# Minibinder substitutions against bacterial 3-dehydroquinate dehydratase

The target is a bacterial 3-dehydroquinate dehydratase.

Target sequence: MVIKERMVKMKKVMLLHGVNHNMFGKRDPKQYGTITLDEINQGVDTLAKELGIEVTNFQTNSEREFVDKIHEAYFEGYDGLMLNAGAWTHYSYGMADALAILEVPVIELHMSNVHAREEFRHHSVISPLATGIIVGLGSQVYTLGLQAFANIFEQQGK

Starting binder sequence: MEYKGGDVYVYIFESKKRPGKRFIIIQATPKKPELPPDVKNPDDVEIYKGPLTPELLKKATKN

Here is the predicted structure of the unmutated complex.
């Protein structure tokens, strides 16, 4: 007698951190606070366990690696992607084109209020591809983004 | 600087390219954000103002 195990597929969300985000905690505290990237990721992981969502996070200072991760979200069947691309948000059409391939929800995140900063930060080439944007709420943008996915997924399962 | 509390502003727009989908901005400032070109009707916007609560987030993510 052969018994097959059933696998219950959890929803999977990719969290991408862009250029210079490995330096959180050493950047301007008025813009970014004193939280580190590890602390951000740990807070998201804790909430992910509570919500029953699998989160994979990745930070890179390489535009190529960032694009490759967006493609991974497509090929590996991720259910959502949230990103803070840093400065790439304002000019990387390659990333925008990569995100346009995805058919799952995309949430754009900014810890600082980019609309209160330099003029070039007011425009996002990412935002047309995003389901939503969370801005200027400090490190809470990351956990709010994950909660937003949980709400979206709950509506899908109806 | 970490978000220290206070009101948030939620702007909800209908998407032009994805019928039935909503485009959502949540921010700490009352300054109206630059709208992406995918917004169907920029004059037909839902705006919510209030403390950041689970109830407000549910309004923002409702489809």
């Amino acid at each position: 007698m052969v018994i097959k195990e059933r696998m219950v597929k959890m929803k999977k969300v990719m969290l991408l951190h862009g250029v210079n985000h490995n330096m959180f905690g050493k950047r301007d505290p008025k813009q970014y606070g004193t939280i580190t990237l590890d602390e951000i990721n740990q807070g998201v992981d804790t909430l992910a366990k509570e919500l029953g969502i699998e989160v994979t996070n990745f930070q890179t200072n390489s535009e190529r690696e960032f694009v490759d991760k967006i493609h991974e979200a497509y090929f590996e069947g991720y259910d959502g992607l949230m990103l803070n691309a840093g400065a790439w948000t304002h000019y990387s059409y390659g990333m925008a084109d990569a995100l346009a391939i995805l058919e799952v929800p995309v949430i754009e995140l900014h810890m600082s209020n980019v609309h209160a900063r330099e003029e070039f930060r007011h425009h996002s080439v990412i935002s047309p591809l995003a389901t939503g944007i969370i801005v200027g709420l400090g490190s809470q943008v990351y956990t709010l983004g994950l909660q937003a996915f949980a709400n979206i997924f709950e509506q899908q399962g109806k | 600087m970490e978000y220290k509390g206070g009101d948030v502003y939620v702007y909800i727009f209908e998407s032009k390219k994805r019928p039935g989908k909503r485009f959502i901005i949540i921010q700490a400032t009352p300054k109206k954000p630059e709208l992406p070109p995918d917004v169907k009707n920029p004059d037909d916007v839902e705006i919510y103002k209030g403390p950041l609560t689970p109830e407000l987030l549910k309004k923002a993510t409702k489809n």

All structures and effects on binding here are model predictions, with no assay behind them.

## R18Q, A28E, K31E

This mutant is predicted to bind more weakly than the starting design, which remains the template. In that design, binder R18 and K31 hydrogen-bond to the backbone of target A130 and H115, while A28 grazes target V135, G136 and L137. The model cannot place the mutant reliably, so the cause is unresolved.

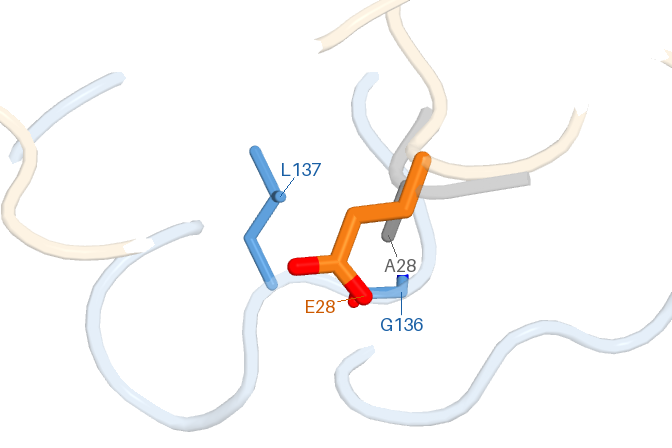
Binder A28E near target G136 and L137, with the old side chain gray, the new one orange and target residues blue. These views use one predicted model apiece and draw its polar contacts as dashes; the description keeps to bonds found in a majority of the models.

## R18M, K62P

The pair comes out behind in the prediction. Methionine cannot reproduce the side-chain hydrogen bond from R18 to target A130, and proline constrains a loop position that only brushes target Q155. Either could matter, as no dependable pose emerges.

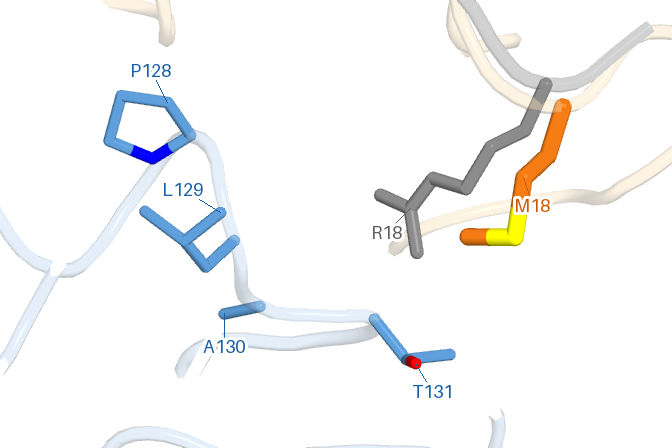
Binder R18M beside target P128, L129, A130 and T131.

## Y3E, T29D, T61L

By the model, this mutant is less likely to bind, and its placement is uncertain. In the template, Y3 rests on target L137 and Q140, T29 on N113, and helical T61 on A148. Leucine lacks a hydroxyl to maintain T61's hydrogen bond to target N151, one of several possible costs.

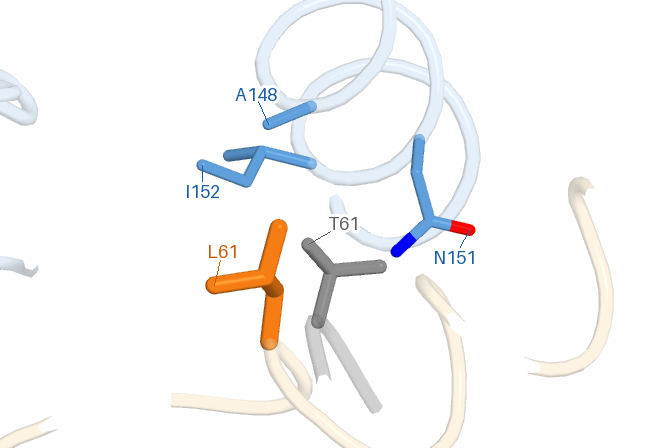
Binder T61L with target A148, N151 and I152.

## F23I, T61L

These substitutions are predicted to destabilize the complex, leaving no trustworthy pose. Binder F23 lies against target S127, A130 and I133, and isoleucine may cover less of that surface. The accompanying T61L prevents a separate verdict.

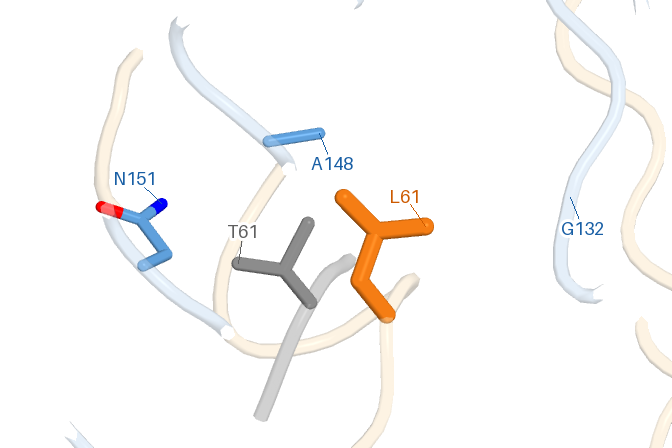
Binder T61L with target G132, A148 and N151.

## R22Q, I24Y

This pair is predicted to strengthen binding greatly and becomes the template. Binder position 24 keeps its backbone hydrogen bonds to target T131 and I133, and the tyrosine adds packing against T131 and G132. Q22, like the arginine before it, only skims T131.

Binder V8 also gains contact with target L137, while R18 and K31 lose their hydrogen bonds. A ring covering the small G132 is a plausible source of the gain, but neither substitution is tested alone.

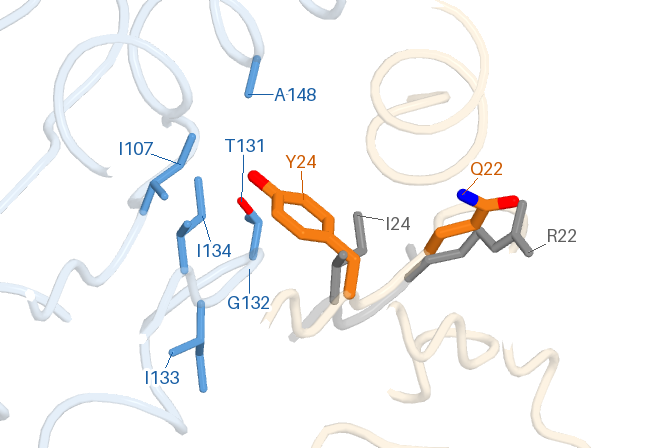
Binder I24Y and R22Q with target I107, T131, G132, I133, I134 and A148.

## I25S, T29N

The prediction is essentially unchanged, and the template stays. Before and after, binder positions 25 and 29 make only glancing contact with target I133 and N113, respectively, which may explain the tolerance. A new hydrogen bond from Y24 to target T131 brings no evident advantage.

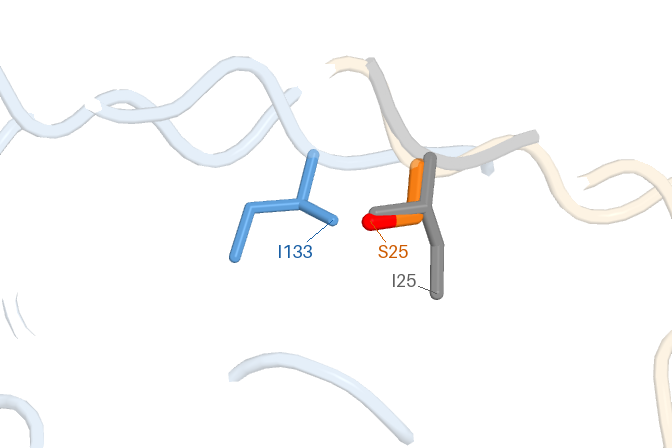
Binder I25S beside target I133.

## F23L, L57Y, N63P

The mutant falls far behind in the prediction and has no reliable pose. It shrinks F23, which packs along target A130 to I133, and enlarges L57, which leans on target Q147. Proline also restricts the terminus, whose backbone hydrogen-bonds to target Q155. Their separate effects are unknown.

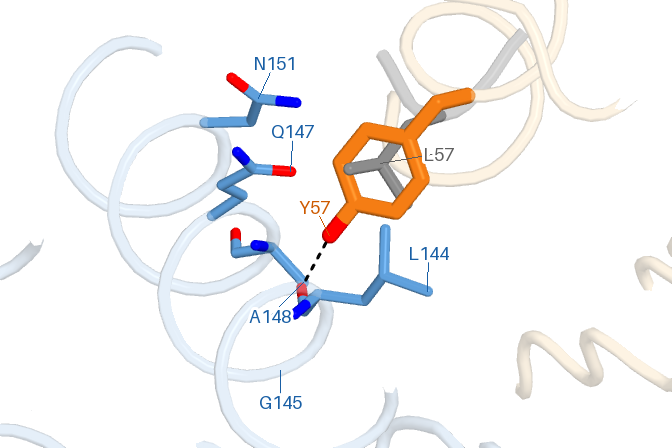
Binder L57Y with target L144, G145, Q147, A148 and N151.

## Y3L, L57Q

Binding is predicted to weaken sharply. The substitutions remove the binder's ring from target L137 and Q140 and put a polar amide where leucine meets target Q147. Poorer packing is a reasonable guess, though the mutant's geometry is too uncertain to show it.

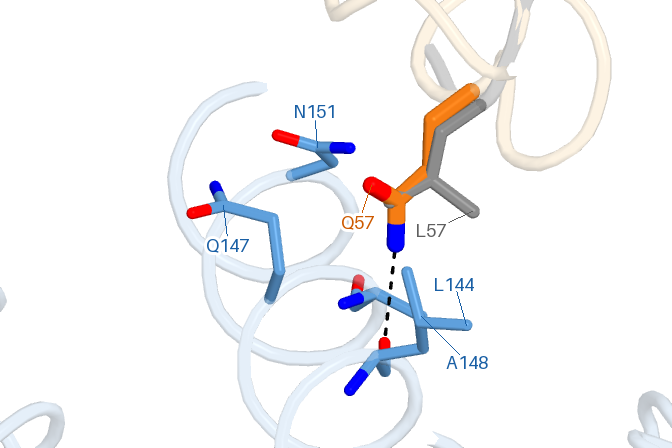
Binder L57Q with target L144, Q147, A148 and N151.

## Y24I, I26V, T61L

The model finds this mutant much less likely to bind and cannot settle its position. Y24I removes the ring from target T131 and G132, I26V shortens a side chain touching target I134, and T61L removes the hydroxyl near target N151. Strand pairing remains chemically possible, suggesting that side chains matter too.

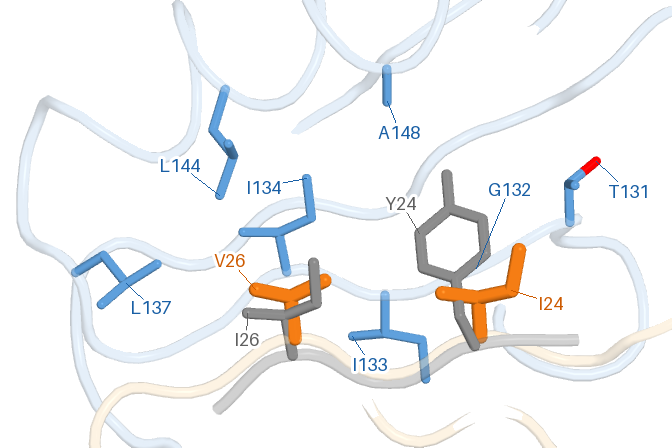
Binder I26V and Y24I with target T131, G132, I133, I134, L137, L144 and A148.

## V8I, L52Y, L57Q

A large destabilization of the complex is predicted. Binder V8, L52 and L57 pack against target L137, L144 and Q147, respectively. Extra bulk or polarity may disturb that fit, but there is no credible new pose to inspect.

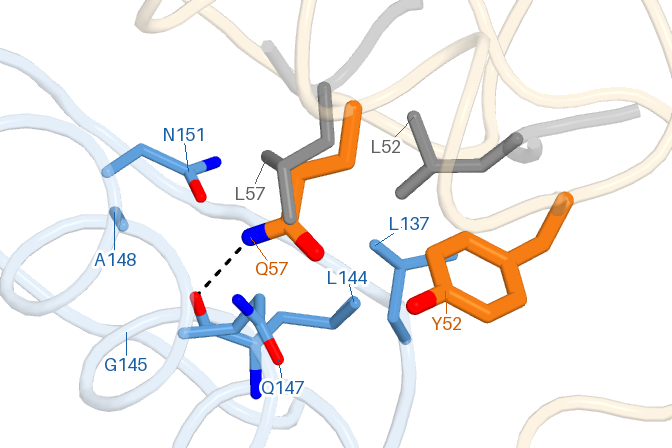
Binder L57Q and L52Y with target L137, L144, G145, Q147, A148 and N151.

## A28L, N63Q

This mutant comes out ahead in the prediction and is the new template. Q63 preserves the backbone hydrogen bond to target Q155. L28 has no persistent target contact, whereas A28 paired with V135 and touched G136.

The binder shifts, and its strand changes register. F23 takes over Y24's backbone pairing with target T131 and I133 and packs against I107, T131, G132 and I134. Y24 now lies on I133 and V135 and hydrogen-bonds to H115. Binder R18 reaches the backbone of target L99 and L102, and K4 bonds to Q140. The gain probably reflects this rearrangement rather than direct packing by the new side chains.

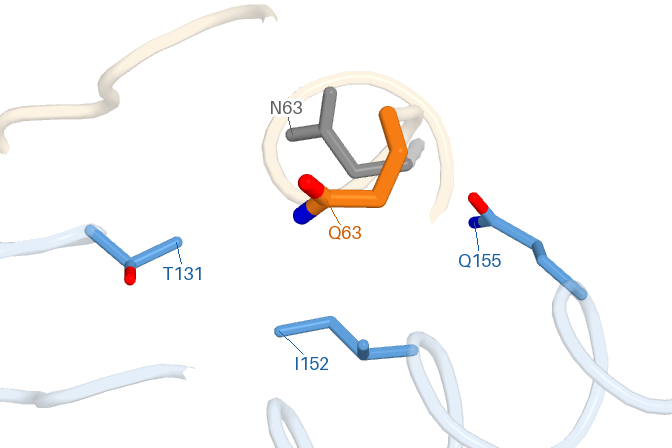
Binder N63Q with target T131, I152 and Q155.

## Y24I, L57K

Predicted binding is much weaker, with no well-defined complex. Isoleucine cannot supply Y24's hydrogen bond to target H115, and lysine brings a charge to L57's packing site on target Q147. Both are plausible penalties.

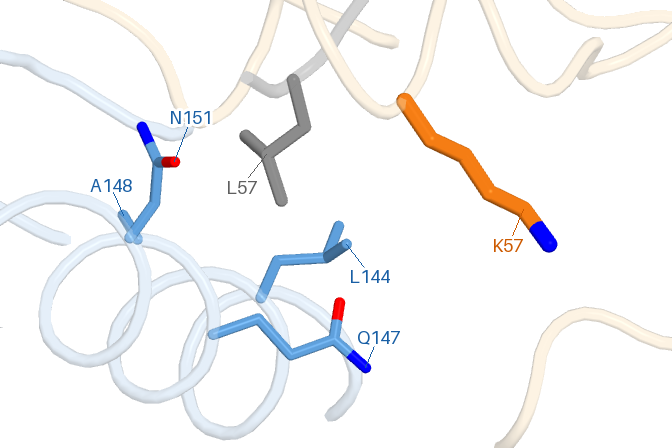
Binder L57K with target L144, Q147, A148 and N151.

## R18K, F23I

The pair is predicted to destabilize the complex severely. R18 hydrogen-bonds to the backbone of target L99, L102 and L129, but K18 holds no lasting contact. I23 merely grazes target A130 and T131, giving up F23's packing and strand pairing. Binder Y24 returns to T131 and G132, suggesting that the phenylalanine helps hold the newer register.

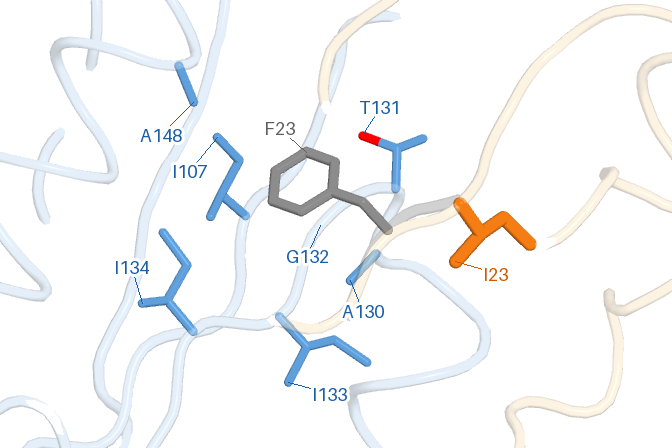
Binder F23I with target I107, A130, T131, G132, I133, I134 and A148.

## Y3E, F23I

By the model, binding becomes far less likely. Binder Y3 covers target L137, Q140 and L144, whereas E3 makes no sustained contact, consistent with a charge suiting this largely nonpolar patch poorly. I23 again only brushes target A130 and T131, and binder K17 loses target P128.

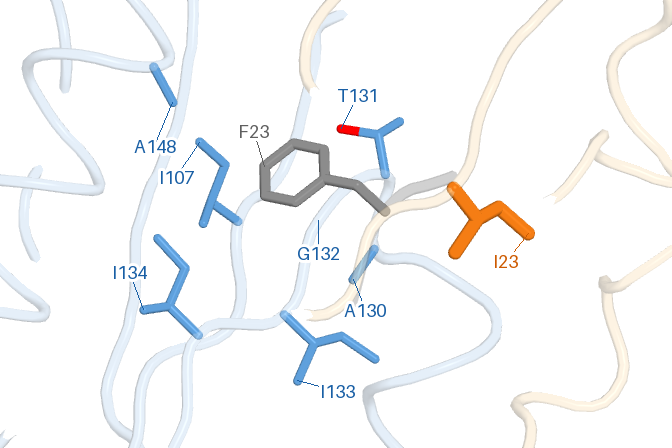
Binder F23I near target I107, A130 to I134, and A148.

## R18K, T61L

The prediction puts this mutant far behind the template. K18 still packs on target L129 but lacks arginine's hydrogen bonds to the target backbone, perhaps because its amine cannot span the same sites. L61 touches target A148 and N151 but loses the backbone bond to Q155. The binder moves, and its Q27 no longer pairs with target V135.

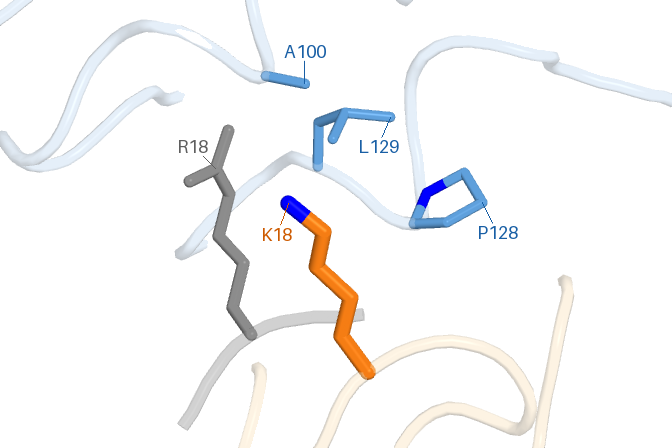
Binder R18K near target A100, P128 and L129, with the old binder overlaid on the new pose.

## I26V, L57Y

These substitutions are predicted to weaken binding substantially. Valine offers less surface where I26 meets target V135, and tyrosine may crowd L57's site at target Q147. The model gives no secure placement that could distinguish the two.

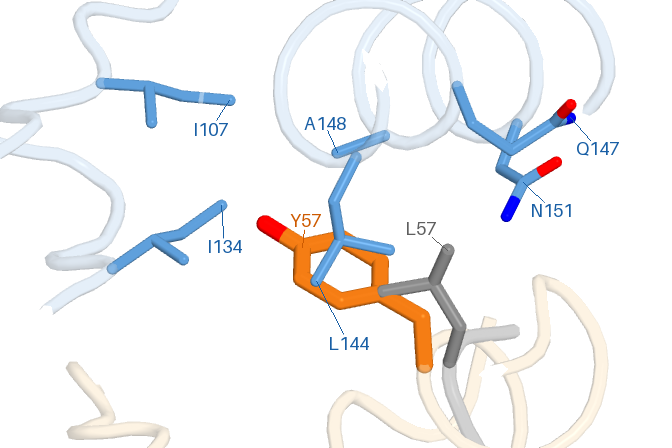
Binder L57Y with target I107, I134, L144, Q147, A148 and N151.

## G5E, Q27P, L28A

The combination is predicted to stabilize the complex and is carried forward as the template. Binder P27 loses glutamine's backbone pairing with target V135 but extends its packing from G136 to L137. E5 lightly touches target Q140, where glycine had no stable contact, and position 28 stays unengaged as it reverts to alanine.

Binder D38 gains a hydrogen bond to target S127 and contact with P128, while R18 gains a bond to T131 and loses the one to L99. Proline may suit the end of the paired strand, but its contribution is not isolated.

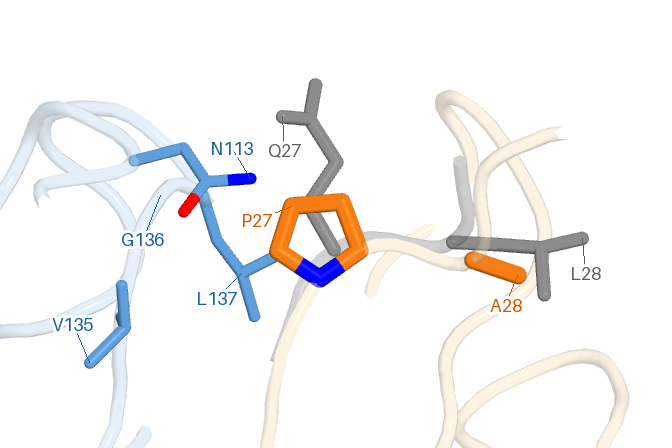
Binder Q27P and L28A with target N113, V135, G136 and L137.

## L57Q, T61W

This mutant is much less likely to bind, by the model. W61 spreads across target L144, Q147, A148 and N151, but T61's backbone bond to Q155 disappears. Position 57 moves from target Q147 to L144, and binder M1 and V8 lose their contacts with Q147 and L137. The larger ring may gain its surface at the expense of the surrounding fit.

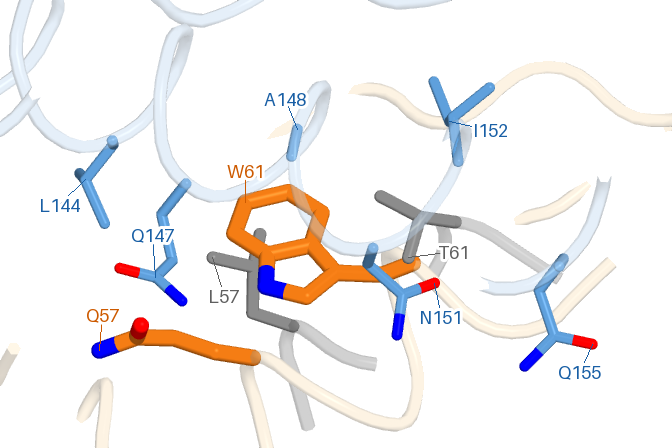
Binder T61W and L57Q with target L144, Q147, A148, N151, I152 and Q155.

## P27A, L52R

A steep loss of binding is predicted, and the pose is unresolved. Alanine removes the proline ring from target G136 and L137, while arginine brings a charge to L52's nonpolar contact with target L144. Either could account for the result.

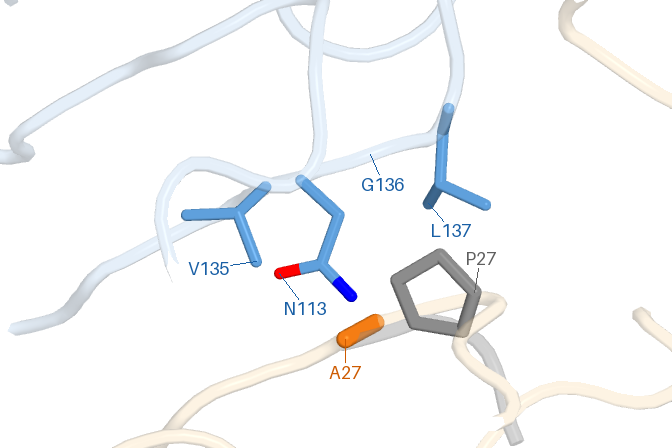
Binder P27A with target N113, V135, G136 and L137.

## The resulting design

The best design overall carries G5E, R22Q, I24Y, Q27P and N63Q. It comes out far ahead of the start in the prediction, with a confidently modelled interface.

Final binder sequence: MEYKEGDVYVYIFESKKRPGKQFYIIPATPKKPELPPDVKNPDDVEIYKGPLTPELLKKATKQ

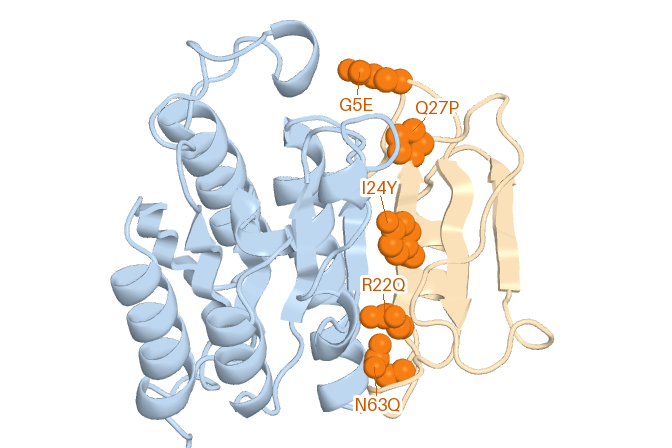
The final complex, with the target pale blue, the binder pale orange and side chains that differ from the start as orange spheres.

## What the predictions favor

The predictions favor a binder strand paired along target T131 to V135, through the backbone of F23 and I25. Aromatic side chains flank it: F23 toward target I107, G132 and I134, and Y24 over I133 and V135, with a hydrogen bond to H115. P27 packs against G136 and L137. Around target S127 to T131, binder R18, Q22 and D38 supply hydrogen bonds.

Target L137 and the adjoining helix favor nonpolar packing: binder Y3 and V8 at L137, M1 and L52 at L144, and L57 at Q147. A compact T61 suits target A148, and the backbone of T61 and Q63 bonds to Q155.

Changes to avoid are replacing the rings at binder positions 3, 23 and 24, swapping R18 for lysine or a neutral residue, putting polar or aromatic side chains at 52 or 57, and enlarging T61. Each appears only alongside other substitutions, so these preferences are inferred from combinations.